Target, a STAS domain-containing protein from Flavobacteriaceae: MTLEIRNDNNYFKLKGILNKRNLAFFKAEIDAVFETFNTITLNIEDLVGIDRHGVKAISELQNQALANNKRLSVIGLGNNKVYSSFKAAEKVA

Starting nanobody, numbered sequentially along its chain: QVQLVESGGGLVQAGGSLRLSCAASGFTDPIHWMAWYRQAPGKEREWVAAIHVPRGRTRYADSVKGRFTISRDNAKNTVYLQMNSLKPEDTAVYYCNVITRTPDGIFKEYWGQGTQVTVSA

In silico complex, binder last:
């Protein structure tokens, strides 16, 4: 497995690589936790890789949460090697 | 030792049906998701269907929605994929996928060896 996910209640910590191949499970589990909680914290400080599909998926989950009066909060971006990938995706939007 | 054993694949004519089974054994952590993926020759493995074990919720890829049904035997750790109205495009190796969640909240992923489904015109 190229992605490790740790979860406690509404807290998720991602480790390794988030890419097109492992997005289906990640998105499905986030959706399932939103059935019980209105807020989720997603800690990406230990991600070492993310592709454009991974960045798009996180943005889409955040937008969908807001549309349903919920919130997906991303932490750990400032000290993460993938910061440039998020900046590049943000500018294209 | 963890094992995932797929069965039920084979050759079928377009419009026909097949039922795949995946028997899961040897797991020490609770099974959290059971899923099917498929891989056609020269293509990337793609998700087909999944069931969230604790809640019983099912999810399907758009390409199979309305034709395929995922289900689970509560008494056994066995997941099924009922495939109806099969098309040549459904030809692939179908893989069983299991996700466990430890008490500490760590998810682990397991794969079966796959079973061939071939749909002829």
């Amino acid at each position: 497995m190229t992605l490790e996910i740790r979860n406690d209640n509404n807290y998720f910590k991602l480790k390794g690589i988030l890419n097109k191949r492992n997005l289906a499970f990640f998105k499905a589990e986030i959706d399932a936790v939103f059935e019980t909680f209105n807020t989720i914290t997603l800690n990406i400080e230990d991600l070492v890789g993310i592709d454009r599909h991974g960045v798009k998926a996180i943005s889409e989950l955040q937008n969908q949460a807001l549309a349903n009066n919920k919130r997906l909060s991303v932490i750990g971006l400032g000290n993460n090697k993938v910061y440039s990938s998020f900046k590049a995706a943000e500018k294209v939007a | 030792q963890v094992q995932l054993v797929e069965s039920g694949g084979g050759l079928v004519q377009a419009g026909g049906s097949l039922r795949l089974s995946c028997a899961a054994s040897g797991f020490t952590d609770p099974i959290h998701w059971m899923a099917w993926y498929r891989q056609a020759p020269g293509k990337e493995r793609e998700w087909v269907a999944a069931i969230h074990v604790p809640r019983g919720r099912t999810r399907y890829a758009d390409s199979v929605k309305g034709r395929f049904t995922i289900s689970r035997d509560n008494a056994k750790n066995t997941v099924y994929l009922q495939m109806n109205s099969l098309k040549p495009e459904d030809t692939a190796v179908y893989y069983c996928n299991v996700i466990t969640r430890t008490p500490d909240g760590i998810f682990k992923e397991y794969w079966g060896q796959g079973t061939q489904v071939t749909v002829s015109a």

All structures and binding outcomes below were predicted from models of the complex, not measured.

## Candidate 1

Four binder swaps were combined: W33Y in CDR1, H52G and G56D in CDR2, and I106T in CDR3. Trp33 had packed against the target's Phe25 and Ala28 and hydrogen-bonded to Glu29. His52 had grazed target Glu29 and Ala32, Gly56 had no stable contact, and Ile106 had rested on target Arg6.

Predicted binding was stronger, and this candidate became the running best. Tyr33 kept only the Phe25 contact, Thr106 brushed target Ile5 and Arg6, and neither Gly52 nor Asp56 engaged the target. Binder His32 gained packing against Phe25, while binder Arg55 lost a hydrogen bond to target Thr36. These contacts did not explain the gain, and no single swap could be credited.

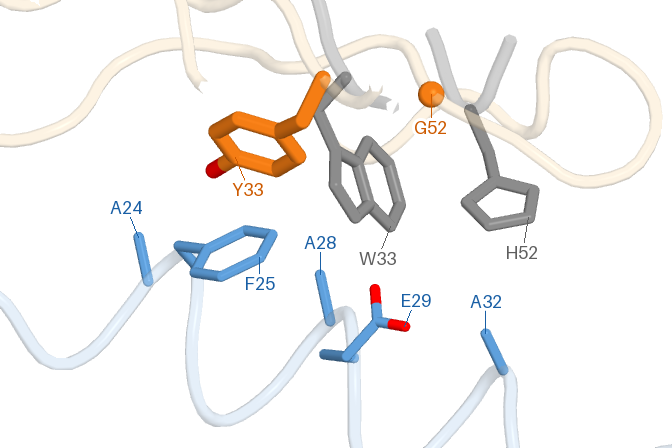
W33Y and H52G near target Phe25, Ala28, Glu29 and Ala32, with old side chains gray, new ones orange and target residues blue. Each close-up shows one of several predicted models, with close polar atoms joined by dashes; the description keeps to bonds found in a majority of the models.

## Candidate 2

I99T changed a CDR3 isoleucine that had packed against target Phe25. The swap was predicted to weaken binding greatly, and no reliable pose emerged. Threonine is smaller and more polar, so it probably covered the aromatic ring poorly.

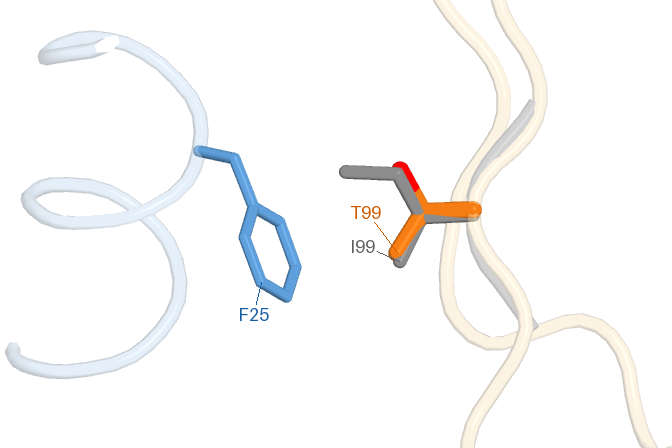
I99T beside target Phe25, overlaid on the earlier pose.

## Candidate 3

F107I replaced a CDR3 residue that had packed against the target's Ile5, Asn7, Phe25 and Glu29 and formed a backbone hydrogen bond with Ile5. Predicted binding was far weaker, with no dependable placement of the binder. Hydrophobicity alone was apparently insufficient here, and a branched side chain may have fitted badly where a flat ring had lain.

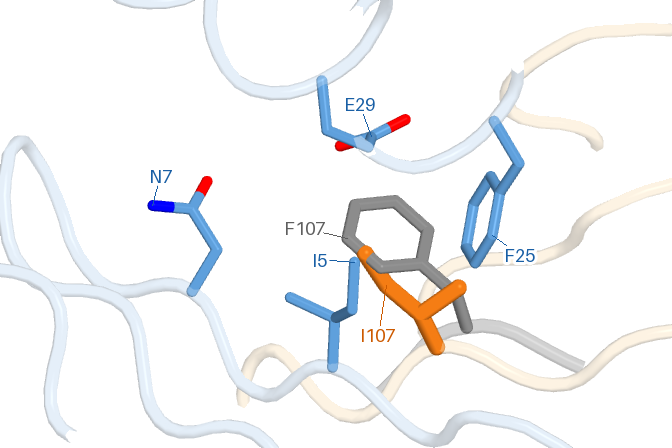
F107I with target Ile5, Asn7, Phe25 and Glu29.

## Candidate 4

In CDR1, His32 had packed against target Phe25 and Glu29 and hydrogen-bonded to the latter. H32K was predicted to weaken binding sharply, leaving the pose uncertain. Although lysine can pair with glutamate, it probably could not reproduce the compact ring's combination of packing and hydrogen bonding.

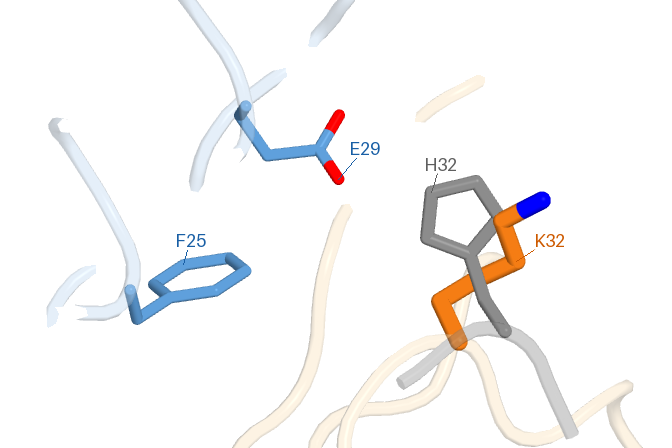
H32K with target Phe25 and Glu29.

## Candidate 5

This candidate combined Y33Q, D104T, F107Y and E109S. Binder Tyr33 had packed against target Phe25, and Phe107 against Ile5, Asn7, Phe25 and Glu29. In CDR3, Asp104 had formed a salt bridge with target Arg6, while Glu109 had no stable contact.

Predicted binding was much weaker, and the complex could not be modeled with confidence. Altering two aromatic neighbors of Phe25 was a plausible cause, although the swaps were not separated.

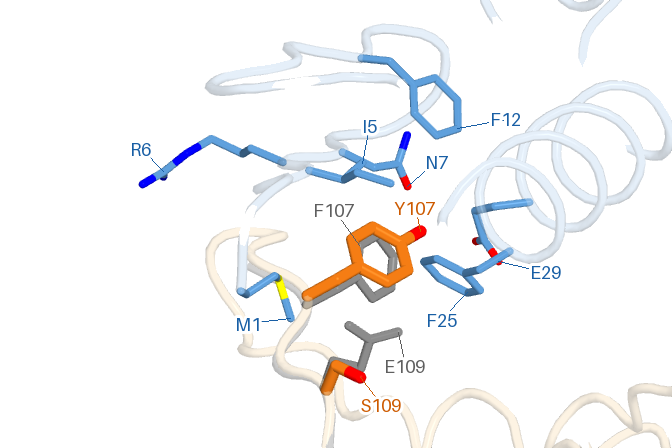
F107Y and E109S overlaid on the earlier pose, with target residues including Met1, Ile5 and Phe25.

## Candidate 6

I99N, T106D, F107L and E109D all fell in CDR3. Ile99 and Phe107 had shared target Phe25, Thr106 had brushed target Ile5 and Arg6, and Glu109 had no lasting partner.

Together they were predicted to weaken binding severely, and no trustworthy pose resulted. A polar residue at 99 and an aliphatic one at 107 echoed candidates 2 and 3, so either might have been enough.

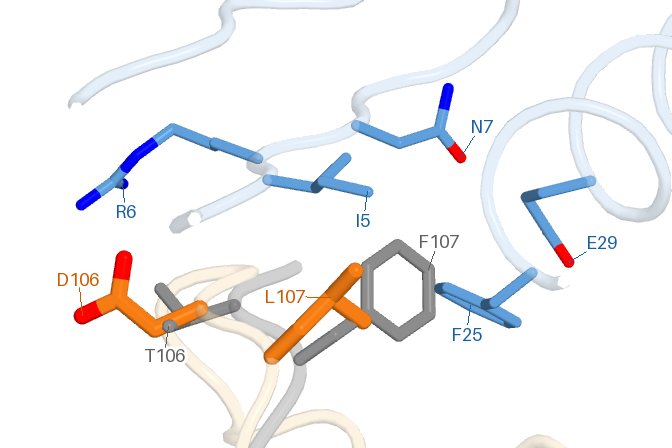
F107L and T106D overlaid on the earlier pose, near target Ile5, Arg6, Asn7, Phe25 and Glu29.

## Candidate 7

E109M replaced the CDR3 glutamate that had made no stable target contact. It was predicted to strengthen binding and was carried into the running best. Met109 packed against target Asn22, and framework Tyr37 now packed against target Arg21 and hydrogen-bonded to its backbone. An uncharged, flexible side chain probably let this face of the nanobody settle against the target loop.

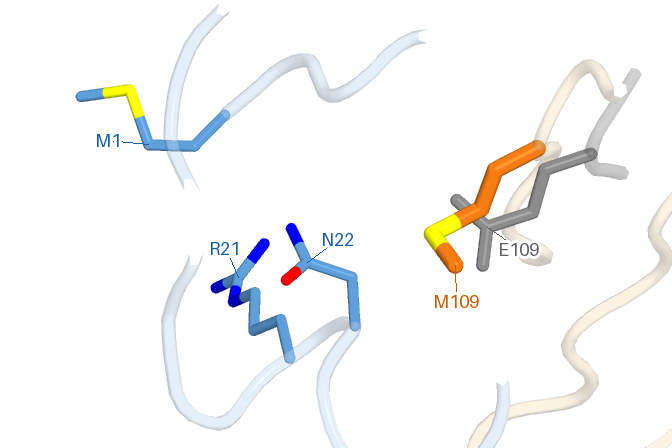
E109M with target Met1, Arg21 and Asn22.

## Candidate 8

The swaps were Y33W, R57K, D104S and M109D. Tyr33 had packed against target Phe25, and Arg57 in CDR2 had formed a salt bridge with target Glu35. Asp104 had only grazed target Arg6 and Asn7 in this running best, and Met109 had rested on target Asn22.

Predicted binding was weaker. Trp33 reached target Ala24 and Ala28 as well as Phe25, Lys57 kept the salt bridge, and Ser104 brushed Arg6. Asp109 lay against target Met1 instead of Asn22. Returning an acid to 109 may have undone the previous gain, and the broader packing at 33 did not rescue the combination.

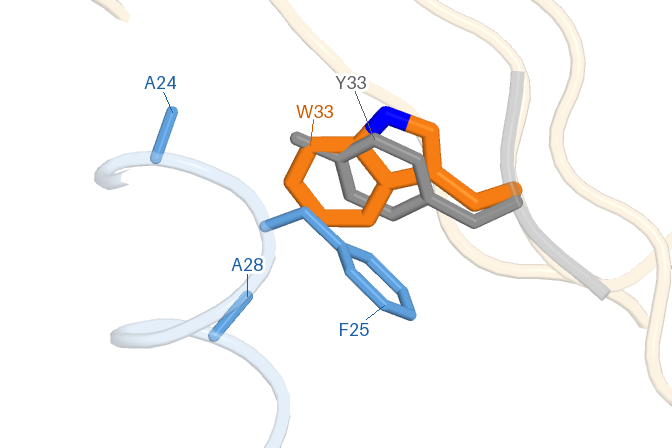
Y33W with target Ala24, Phe25 and Ala28.

## Candidate 9

Arg101 in CDR3 had hydrogen-bonded to both the side chain and backbone of target Asn7. With R101T, predicted binding was far weaker and no convincing pose was found. Threonine was probably too short to make these bonds, which may have held CDR3 against the target strand.

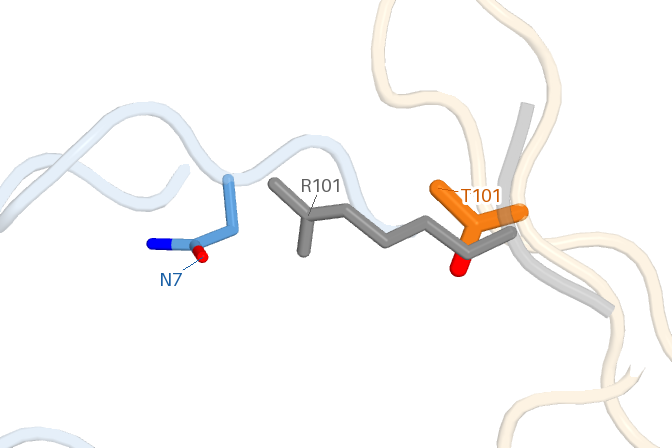
R101T near target Asn7, overlaid on the earlier pose.

## Candidate 10

F107H changed the binder ring lying against target Ile5, Asn7, Phe25 and Glu29. Predicted binding was about the same, and the running best kept Phe107.

His107 retained the backbone pairing with Ile5 and the packing against Ile5 and Phe25, and added a hydrogen bond to the Ile5 backbone. Binder Val53 gained contacts with target Phe25, Ala28 and Glu29, while Arg101 lost its bond to the Asn7 side chain. Histidine's tolerance, unlike isoleucine's, suggested that a compact flat ring mattered more than hydrophobicity.

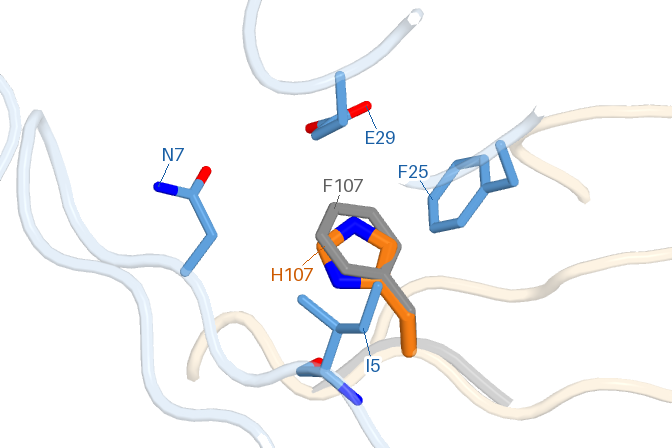
F107H with target Ile5, Asn7, Phe25 and Glu29.

## Candidate 11

I99Y, R101L, T106G and F107Y were combined in CDR3. Ile99 and Phe107 had packed against target Phe25, Arg101 had bonded to target Asn7, and Thr106 had rested on target Glu4 in this running best.

The set was predicted to weaken binding markedly. Both tyrosines still touched Phe25, but Tyr107 lost the backbone pairing with target Ile5, Leu101 had no stable contact, and Gly106 only skimmed the strand. Packing against target Arg21 and Asn22 also disappeared. New salt bridges, from binder Arg59 to Asp31 and binder Asp104 to Arg6, apparently could not offset the loosened hold on the strand.

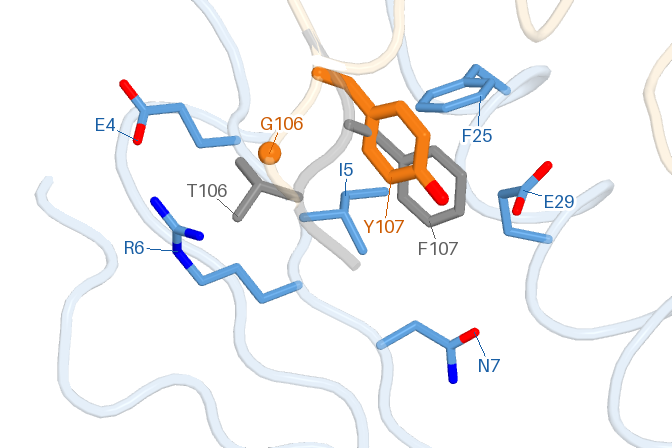
F107Y and T106G with target Glu4 to Asn7, Phe25 and Glu29.

## Candidate 12

This candidate carried Y33E, R101Y, D104G and F107W. Tyr33 and Phe107 had contacted target Phe25, Arg101 had bonded to target Asn7, and Asp104 had grazed target Arg6 and Asn7.

Predicted binding was much weaker, without a credible pose. Losing Arg101 might have sufficed, though an acid near target Glu29 or a bulkier ring at 107 could also have contributed.

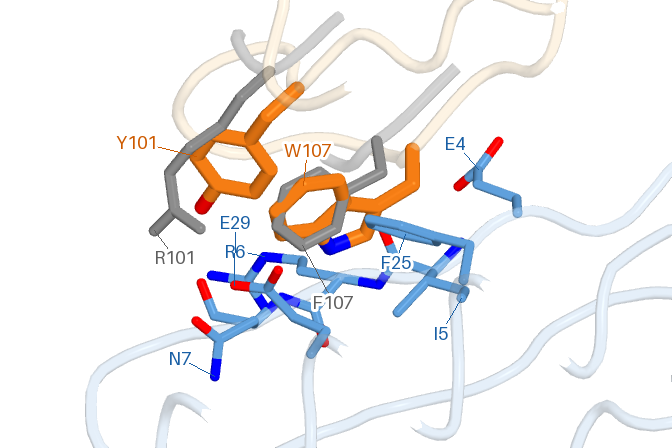
F107W and R101Y overlaid on the earlier pose, near target Glu4 to Asn7, Phe25 and Glu29.

## Candidate 13

F107K put a positive charge in place of the ring that touched target Ile5, Asn7, Phe25 and Glu29. It was predicted to weaken binding substantially.

Lys107 kept the Ile5 backbone bond and Phe25 packing, hydrogen-bonded to Asn7 and formed a salt bridge with Glu29. Binder Tyr33 also gained a bond to the Phe25 backbone. However, packing against Ile5 was lost, as were the bonds from binder Arg101 and Gly105 to Asn7. The new polar contacts seemed a poor exchange for the ring and that network.

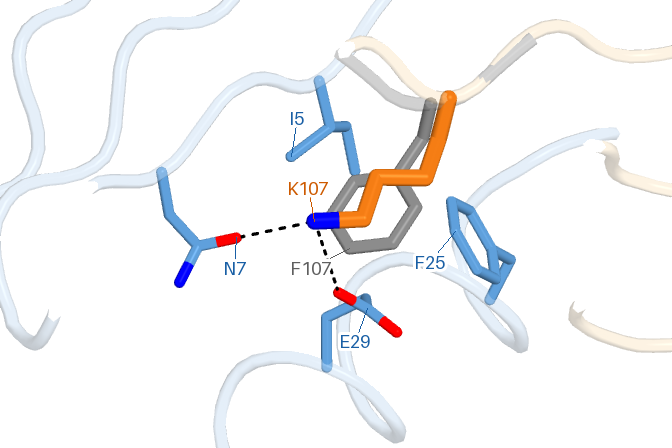
F107K with target Ile5, Asn7, Phe25 and Glu29.

## Candidate 14

R101S, G105L, T106W and M109D altered CDR3. Arg101 and the Gly105 backbone had hydrogen-bonded to target Asn7, while Thr106 and Met109 had packed against target Glu4 and Asn22, respectively.

Predicted binding was far weaker, and the binder's placement was unresolved. Changing both hydrogen-bond partners of Asn7 was a likely cause, although the other swaps could not be excluded.

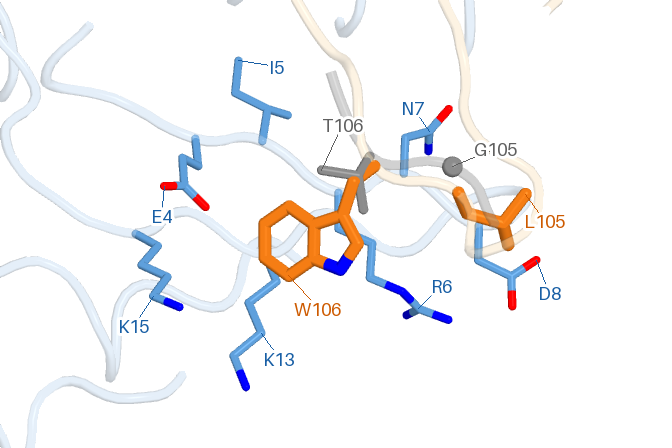
T106W and G105L overlaid on the earlier pose, with target residues including Glu4 to Asp8.

## Candidate 15

G52R added a side chain at a CDR2 position with no stable target contact. Predicted binding was stronger, making this the running best.

Arg52 formed a salt bridge with target Glu29 and packed against Ala32. Binder Arg55 and Arg59 also gained salt bridges, with target Glu35 and Asp31, respectively. A long, positive side chain probably suited this acidic helix face, reaching further than glycine or the original histidine.

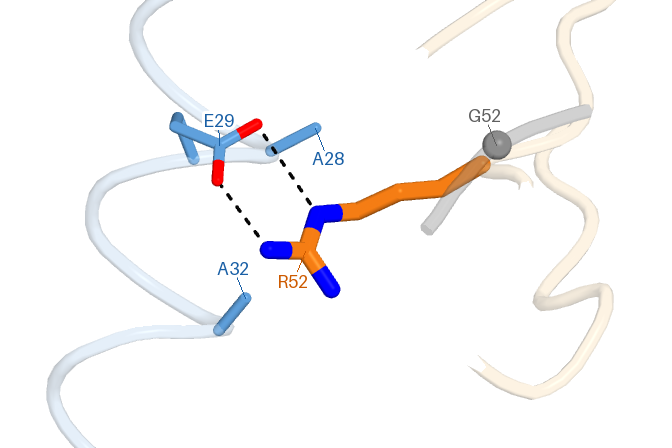
G52R with target Ala28, Glu29 and Ala32.

## Candidate 16

Arg59 in CDR2 had packed against target Ala28 and Asp31 and formed a salt bridge with the latter. R59Y was predicted to weaken binding. Tyr59 kept only the Ala28 contact, while binder Arg52 gained packing against target Glu29. The lost charge pair was the likely cost.

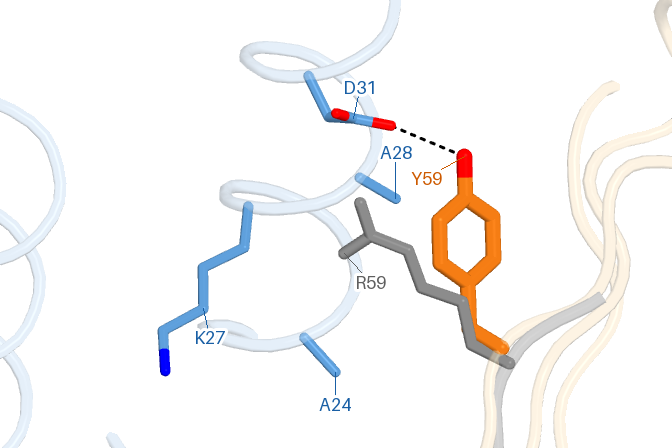
R59Y with target Ala24, Lys27, Ala28 and Asp31.

## Candidate 17

H32K, R57N, R59D and D104Q were made together. His32 had engaged target Phe25 and Glu29, Arg57 and Arg59 had paired with target Glu35 and Asp31, and the Asp104 backbone had bonded to target Arg6.

Predicted binding was drastically weaker, and no reliable pose remained. H32K had already been damaging alone, and removing two arginines while placing an acid near Asp31 probably added to the penalty.

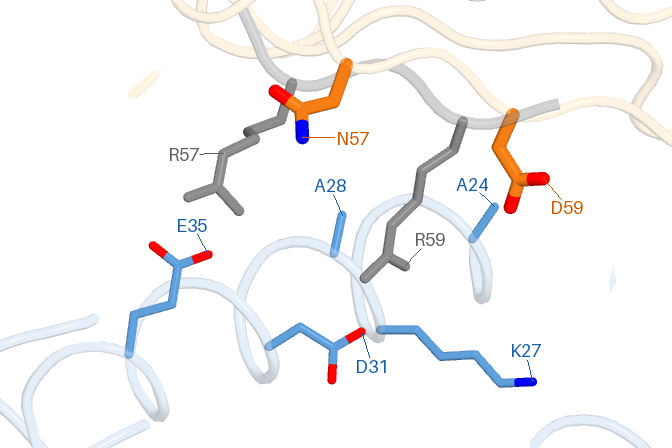
R59D and R57N with target residues including Ala28, Asp31 and Glu35.

## Candidate 18

The swaps were R55G, T106I, F107L and M109E. Arg55 had formed a salt bridge with target Glu35, and Thr106 and Met109 had rested on target Glu4 and Asn22. Phe107 had bonded to the target's Ile5 backbone and packed against Ile5, Asn7, Phe25 and Glu29.

The combination was predicted to weaken binding greatly. Gly55 had no stable contact, Ile106 grazed target Arg6, and Leu107 kept only packing against Ile5 and Phe25. Glu109 lay against target Met1. Framework Tyr37 and Trp111 lost their packing against target Arg21, although an unfavorable approach between it and binder Arg45 also vanished. The penalty probably reflected losses at strand, helix and loop together.

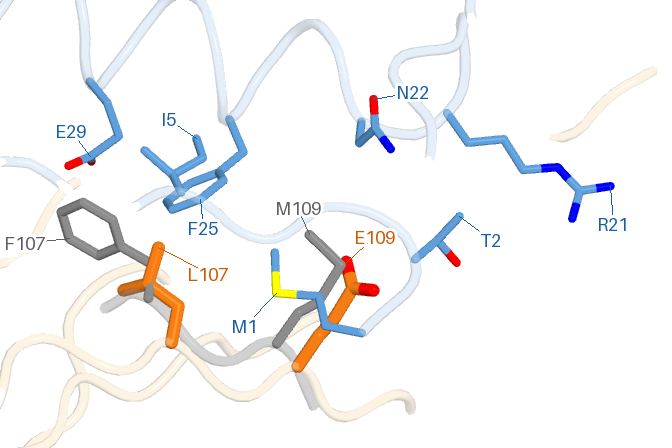
F107L and M109E with target residues including Met1, Ile5, Asn22 and Phe25.

## Final design

Candidate 15 was the best overall, differing from the start by W33Y, H52R, G56D, I106T and E109M. Its predicted binding was far stronger than the starting nanobody's, and its interface was modeled with confidence.

Final sequence: QVQLVESGGGLVQAGGSLRLSCAASGFTDPIHYMAWYRQAPGKEREWVAAIRVPRDRTRYADSVKGRFTISRDNAKNTVYLQMNSLKPEDTAVYYCNVITRTPDGTFKMYWGQGTQVTVSA

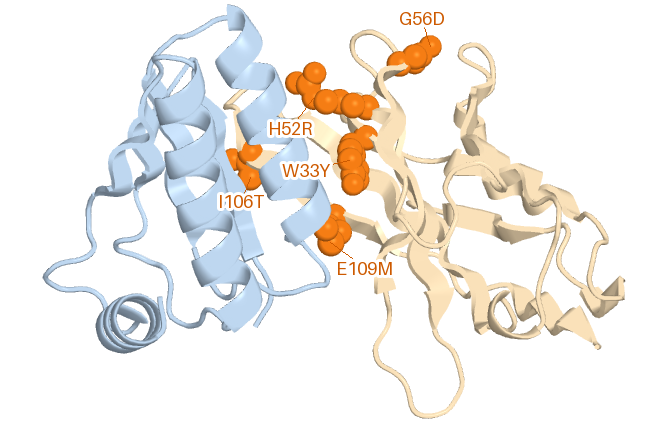
The final complex, with the target pale blue, the binder pale orange and side chains that differ from the start as orange spheres.

## What the predictions favored

Around target Phe25, the predictions favored close packing from binder His32, Tyr33, Ile99 and a compact ring at 107, either phenylalanine or histidine. Along the target strand, they favored backbone pairing from 107 to Ile5 and from Gly105 to Asn7, supported by the long hydrogen-bond donor Arg101.

The acidic helix face suited positive side chains, with binder Arg52 at Glu29, Arg59 at Asp31, and Arg55 and Arg57 at Glu35, although the last two were never changed alone. At the target's Arg21 and Asn22 loop, methionine at binder position 109 was preferred to glutamate.

The predictions argued against lysine at 32, isoleucine or lysine at 107, threonine at 99 or 101, and loss of the charge at 59. A new salt bridge was favored when it filled an unused position, but not when it came at the expense of the ring at 107 and the hydrogen bonds to the strand.